Nanobody variants against an NADPH-dependent ferric siderophore reductase

The target was an NADPH-dependent ferric siderophore reductase from Gammaproteobacteria, a type of enzyme that frees iron from siderophores by reducing it. The sequence used may represent a single domain of the protein.

Target sequence: MIRLFRSRELPGETQAPVIEQVRHELRMRRLRVKDRQQLTPNMIRIVLEGDDLKGFTSQSPDDHVKVFLPQVSGEPAKRDYTPRRFDAQNNELTLDFAVHDAGPATAWAMLAQPGDWIDIGGPRASQKISGDIRHWLLIGDETALPAIARRIEELGNDDQVTALVSIAEDGDQQTFSSRAVLDSHWLTRESSARTDAIIEHLNSLALPPQTFCWIAGESSMVRSVRQYLLNERGISKPWIKASGYWKEGHADSAEHNL

The modelled site consisted mainly of strands and loops, with a small helical portion, and it mixed hydrophobic side chains with charged ones. The binder was a nanobody (VHH) of 122 residues, whose starting version could not be placed on the target with confidence.

Starting binder sequence: EVQLVESGGGVVQPGGSLRLSCAASGFNLGEYIMYWYRQAAGIERELIASISSEGSKIYVDSVKGRFTISRDNSENTMYLQMNSLRAEDTGLYYCARILPGYSSDDWWYFYWGQGTLVTVSS

Computed backbone of the complex, before any changes:
């Protein structure tokens, strides 16, 4: 009796991540502060409202709106913020402000009151990530937390996510709402540099196949962690997205898509 | 092509009035937030007033109650009525709009007119 062994049909080729850019109509909107909340010692939530939000769209967790912040003289300062939550039914846009320096955004968020006005622009585009991603590795500091939290909320039951967040103090930890299998790691900055603590922790983490690495925050940290993942952990470029949201010692600095 | 042309500047005595105009072409002024700025000699431009597409108006404290921003969408023109003028109101007055940038990293910039000079002197 001859037994025929069928080879198992191999899975199709793994699809590397693709980032598709979807452009939006670029609009400047004047919004009113509806509510201000202290989420943690170093995170302030502002809920903005207004009819000018009709047609607002944000299709990716790491989209940016430009916030225009008044100054004593000169043009308004311009800062990128994550549209943390958009409620189209109530025309409400939520922005979370990390208290990480003495800049104009921190000053505005600390003093904002219901009824105050602010101008925002964008988002200009959404960068939508697709591919055979089985695990999301989300790395950042407080400035990346809004995008990290939104990504986690938008993932589904079949997703796995590891969040690794550098924070100023233990009270800055947040509880994420997740349908995905979530593993959260909070690194309080004390006696070690932000970058060294993150990399030391990454050395202890398993990075299974098809892990997408998303990194955002202070530019030097982002650059160093990206280099570590590429050179020491064998992650290939299509599996990393790295963005500098700010730079120590520089106002208005942002480096996107490092 | 977007263009902004300011007019109506001149020499006035303290306590006098002027009305500035900003004629727009290449876009519908009423669909955007429009700004008035001024620049005194040796100083950066400073915001004076703005009007949103829905008509909400913002003034800096130094001009509240004295200046009124308005627009006429049928003439595609914005105005600044300046009353009770003071010596510190002397300067070059600009209207401005924020435009989309042309590079991937700078997608917002201020577009300015050439300015109209206001001189308040006794």

All structures here were computer models, and every effect on binding was predicted by scoring them rather than measured. Residues are numbered sequentially along each chain, without an antibody numbering scheme. Each mutant was made from the running best and compared with it.

Mutant 1. Ile33→Lys, in the binder's CDR1, was predicted to be deleterious. The change replaced a branched hydrophobic side chain with a long, positively charged one. Neither version had a reliable placement on the target, so contacts could not explain the result. The starting design remained the running best.

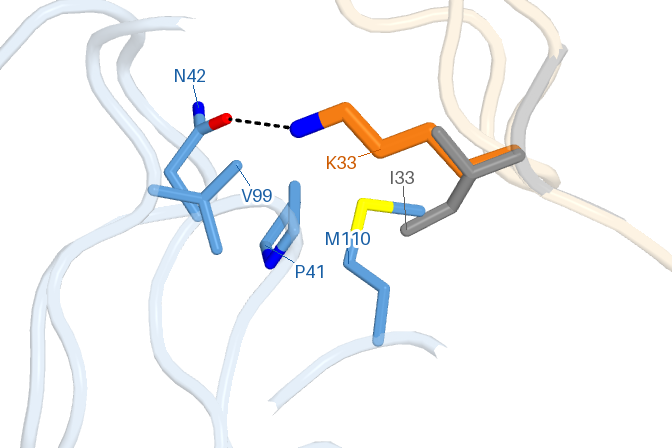
Ile33→Lys is shown near target Pro41, Asn42, Val99 and Met110, with the old binder laid onto the new pose, the old side chain in gray, the new one in orange and target residues in blue. Dashes in these pictures mark polar contacts in a single prediction; some don't hold up in repeat predictions, and the text doesn't count them.

Mutant 2. Phe110→His, in CDR3, ranked lower than the starting design. Histidine kept a ring at this position but made it smaller and more polar. The binding geometry was uncertain both before and after, leaving no structural explanation, and Phe110 was retained.

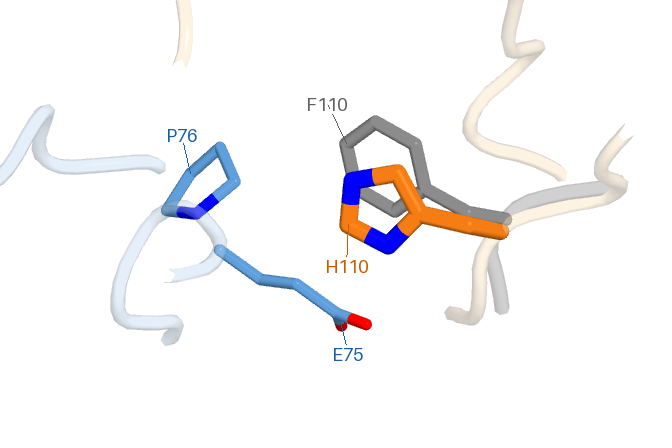
The binder change Phe110→His is shown beside target Glu75 and Pro76.

Mutant 3. Ser50→Thr, in CDR2, gave a poorer predicted binder. Threonine preserved the hydroxyl and added a methyl group close to the backbone. With the complex still poorly defined, the cost could not be traced to any contact. The change was dropped.

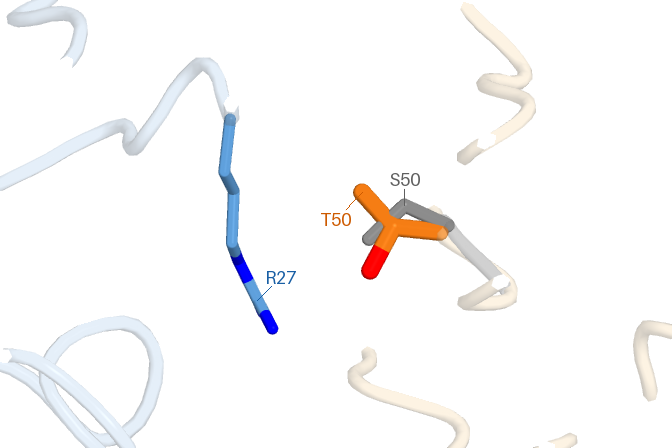
Ser50→Thr is shown near target Arg27, with the old binder laid onto the new pose.

Mutant 4. Trp108→Phe, in CDR3, scored far above the starting design. Where the tryptophan version had no dependable placement, the mutant settled into a defined complex. Binder Phe108 lay against target Leu26, Arg27, Met28, Phe68 and Gly121, and its backbone formed a hydrogen bond to target Lys78. This largely hydrophobic patch probably accommodated a plain phenyl ring better than the bulkier indole. The mutant became the running best.

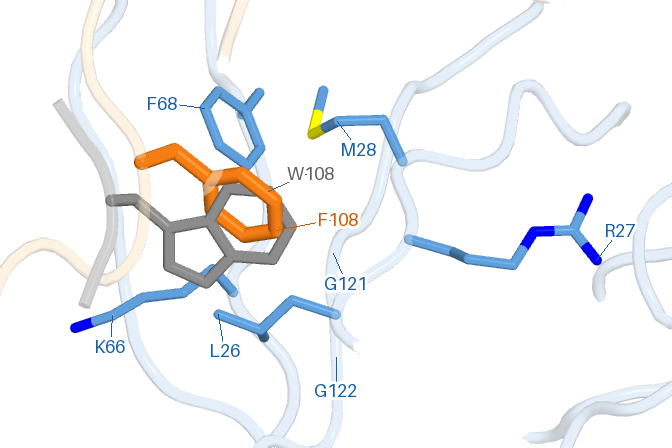
Trp108→Phe is shown among target Leu26, Arg27, Met28, Lys66, Phe68, Gly121 and Gly122.

Mutant 5. Phe108→Tyr was expected to reduce affinity. Tyrosine kept most of the phenylalanine's contacts, exchanged target Arg27 for Lys66, and added a hydrogen bond to the backbone of target Gly122. Elsewhere, binder Glu44 met target Gly74 and binder Asp106 formed a salt bridge with target Lys78. Binder Tyr102, however, lost both its packing against target Leu26 and its hydrogen bond to that residue's backbone. Making room for the hydroxyl may have shifted CDR3 at a cost that the new polar contacts did not repay. Phe108 stayed.

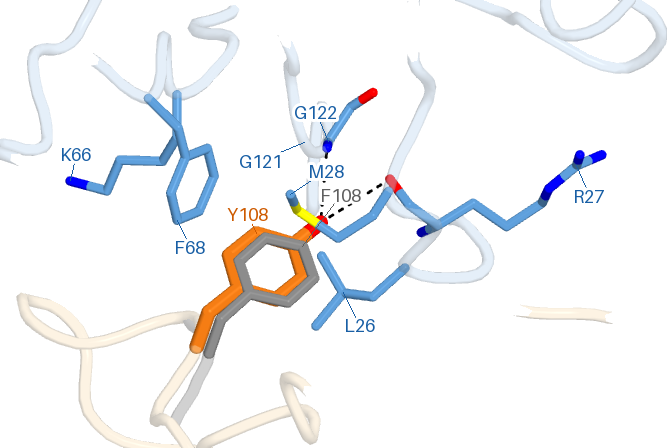
Phe108→Tyr is shown with target Leu26, Arg27, Met28, Lys66, Phe68, Gly121 and Gly122.

Mutant 6. Ser56→Ile, in CDR2, was predicted to be beneficial. Serine had rested against target Trp117 and used its backbone to hydrogen-bond to target Arg30. Isoleucine preserved both interactions and also packed against Arg30. The larger nonpolar side chain plausibly covered more of the surface formed by the tryptophan ring and the arginine's aliphatic stem. Ile56 was carried forward alongside Phe108.

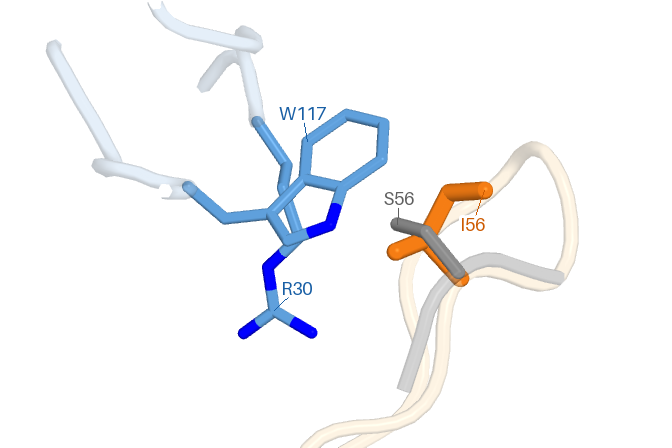
Ser56→Ile is shown beside target Arg30 and Trp117.

Mutant 7. Phe108→Arg + Phe110→Ile, both in CDR3, ranked far lower than the running best. In that design, binder Phe108 contacted target Leu26, Arg27, Met28, Lys66, Phe68 and Gly121, while binder Phe110 lay on the target loop at Glu75 and Pro76. With both rings gone, the binder could no longer be positioned reliably. Arginine seemed a poor match for a hydrophobic patch bordered by positive charges, but the two changes were not tested separately. Neither was kept.

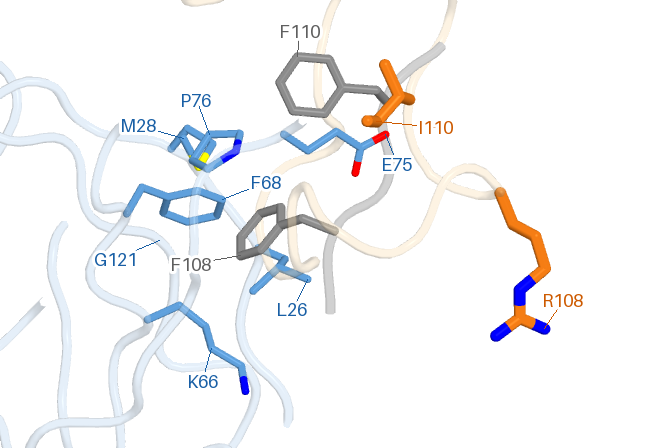
Phe108→Arg + Phe110→Ile is shown laid onto the earlier design's pose, with target Leu26, Met28, Lys66, Phe68, Glu75, Pro76 and Gly121.

Mutant 8. Phe108→Tyr, this time in the presence of Ile56, scored far below the running best. Phenylalanine had been well seated around target Leu26, Met28 and Phe68, whereas the tyrosine version yielded no trustworthy complex. The direction agreed with mutant 5 and again suggested that the patch tolerated an added hydroxyl poorly. The contacts did not explain why the penalty was larger here. Phe108 was again retained.

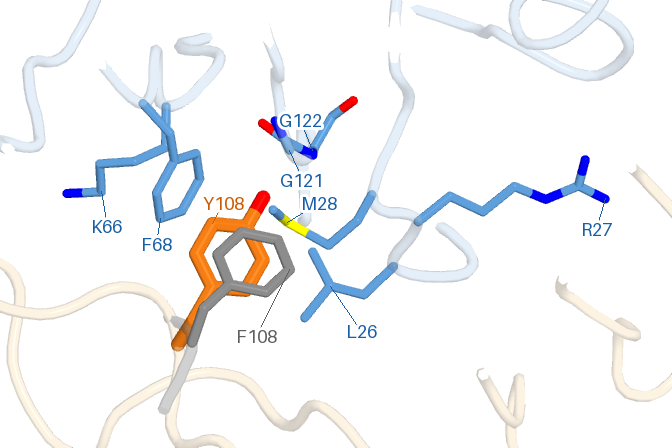
Phe108→Tyr is shown amid target Leu26, Arg27, Met28, Lys66, Phe68, Gly121 and Gly122.

Mutant 9. Ser52→Asp + Tyr102→Ala, in CDR2 and CDR3 respectively, was predicted to be strongly deleterious. Binder Asp52 still lay against target Arg30, as serine had. Binder Tyr102 had packed against target Leu26 and hydrogen-bonded to its backbone, but alanine made no consistent contact. Binder Trp107 also lost its packing with target Leu26 and Pro123. These losses suggested that the tyrosine helped hold CDR3 in place, although a cost from the aspartate could not be excluded. Both changes were discarded.

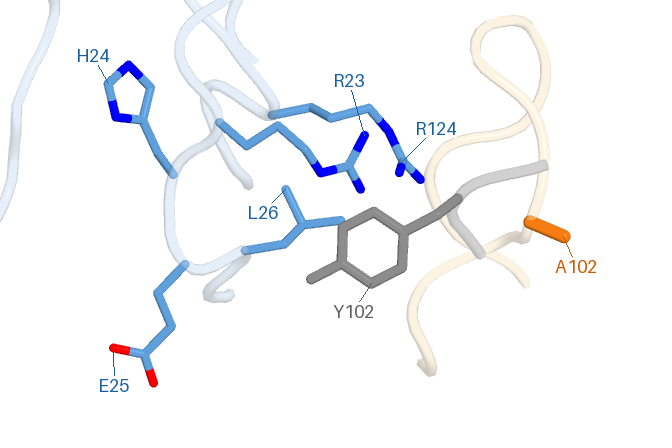
Tyr102→Ala is shown with target Arg23, His24, Glu25, Leu26 and Arg124.

Mutant 10. Asp105→Glu, in CDR3, was predicted to be neutral. Both residues only grazed target Lys66. Lengthening the side chain by a methylene while keeping its charge apparently mattered little at so loose a contact, and the running best kept Asp105.

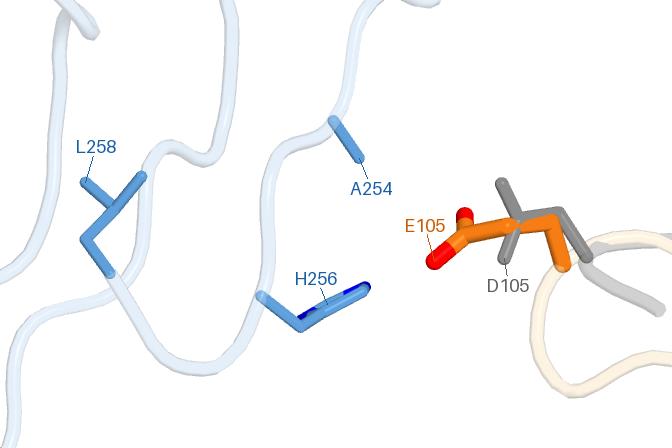
Asp105→Glu is shown with target Ala254, His256 and Leu258.

Mutant 11. Tyr35→Phe, in CDR1, scored about level with the running best. Either ring made only marginal contact with target Met28 and Asp119, so the hydroxyl appeared to contribute little. Binder Phe108 lost its packing against target Met28 without an evident penalty. Tyr35 was left in place.

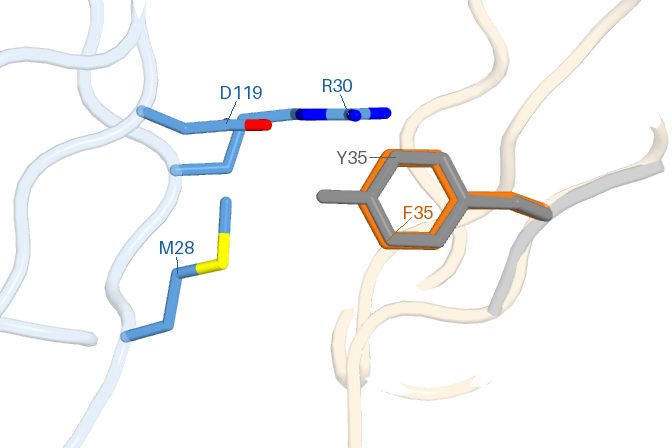
Tyr35→Phe is shown near target Met28, Arg30 and Asp119.

Mutant 12. Ile33→Thr, in CDR1, gave a far poorer predicted binder. Isoleucine had packed against the target's strands at Met28, Arg30 and Asp119, and with threonine the binder's placement became uncertain. Threonine is similarly branched but shorter and more polar, so the position probably needed hydrophobic bulk. That reading also fitted the result with lysine in mutant 1. Ile33 was retained.

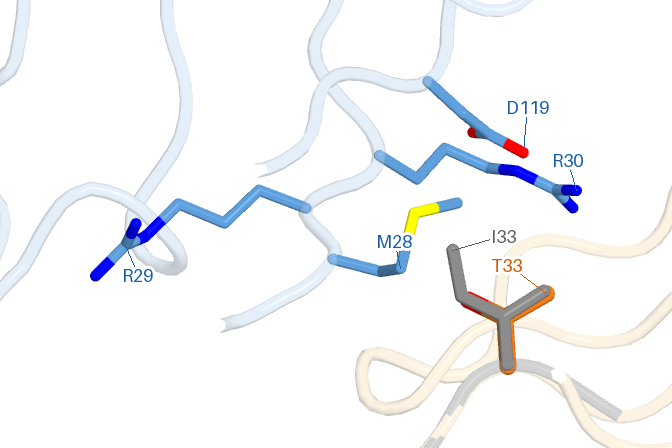
Ile33→Thr is shown laid onto the earlier design's pose, beside target Met28, Arg29, Arg30 and Asp119.

Mutant 13. Ser103→Asp, in CDR3, was expected to enhance affinity. Serine had made no persistent contact, while aspartate came just within reach of target Arg23 and Arg124. No salt bridge was established, but a negative charge near these arginines may have provided longer-range attraction. Binder Asp105 also gained a hydrogen bond from its backbone to target Lys66, and binder Phe108 lost its packing against that lysine. The mutant became the running best.

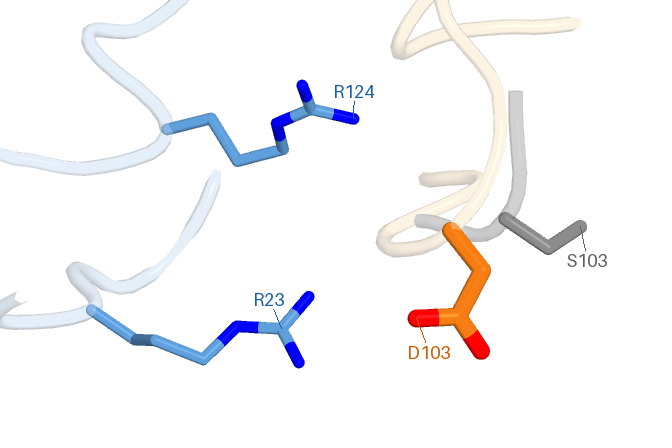
Ser103→Asp is shown near target Arg23 and Arg124.

Mutant 14. Glu54→Leu + Gly101→Asp, in CDR2 and CDR3 respectively, ranked higher than the running best. Binder Glu54 had hydrogen-bonded to the backbone of target Asp52, which brought two negative charges close together. Leucine gave up that bond and packed against target Asp51 and Asp52, probably relieving the repulsion. Binder Gly101 had only brushed target Leu26, and aspartate kept that light contact while also approaching target Arg124. Either change could have supplied the gain, and both were carried forward.

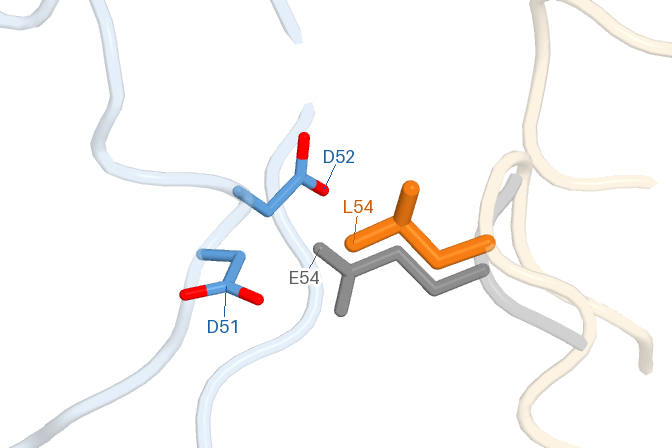
Glu54→Leu is shown beside target Asp51 and Asp52.

Mutant 14 was the best design overall, carrying Glu54→Leu + Ser56→Ile + Gly101→Asp + Ser103→Asp + Trp108→Phe. It ranked far higher than the starting design, and its interface was predicted with confidence.

Final binder sequence: EVQLVESGGGVVQPGGSLRLSCAASGFNLGEYIMYWYRQAAGIERELIASISSLGIKIYVDSVKGRFTISRDNSENTMYLQMNSLRAEDTGLYYCARILPDYDSDDWFYFYWGQGTLVTVSS

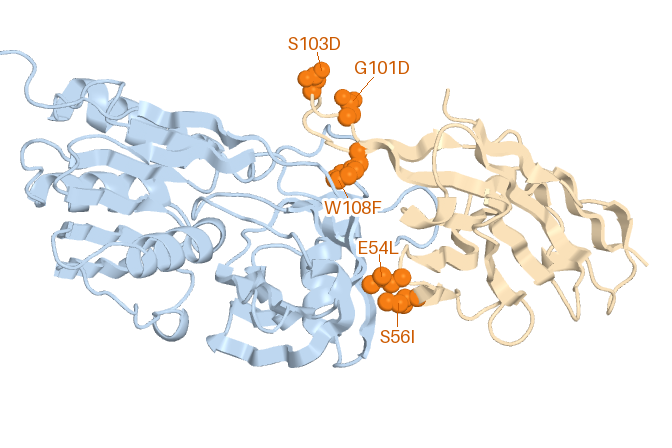
The whole final complex is shown with the target in pale blue, the binder in pale orange and the side chains that differ from the start as orange spheres.

The predictions favored a binder that laid an aromatic CDR3 across the target's patch around Leu26, Met28 and Phe68. Binder position 108 did best with phenylalanine, ahead of tryptophan and tyrosine. In the final model, binder Ile98 and Pro100 helped cover that patch, Tyr102 packed and hydrogen-bonded at target Leu26, and Trp107 contacted target Leu26, His64 to Lys66 and Gly122 to Arg124. Binder Phe110 and the framework residues Glu44, Arg45 and Trp112 held the target loop from Ser73 to Pro76. Most of these supporting positions were never varied, so their roles rested on modelled contacts alone.

On the target's strands around Arg30, Trp117 and Asp119, the predictions favored isoleucine at binder positions 33 and 56, with a small serine at position 50 hydrogen-bonding to the arginine. At the edges they favored acidic binder residues near target Arg23 and Arg124 and an uncharged one facing target Asp51 and Asp52, although only Asp103 among these was tested alone. They disfavored polar or charged replacements for binder Ile33, larger or more polar side chains at position 108, threonine at 50, histidine at 110 and, less certainly, removal of the Tyr102 ring.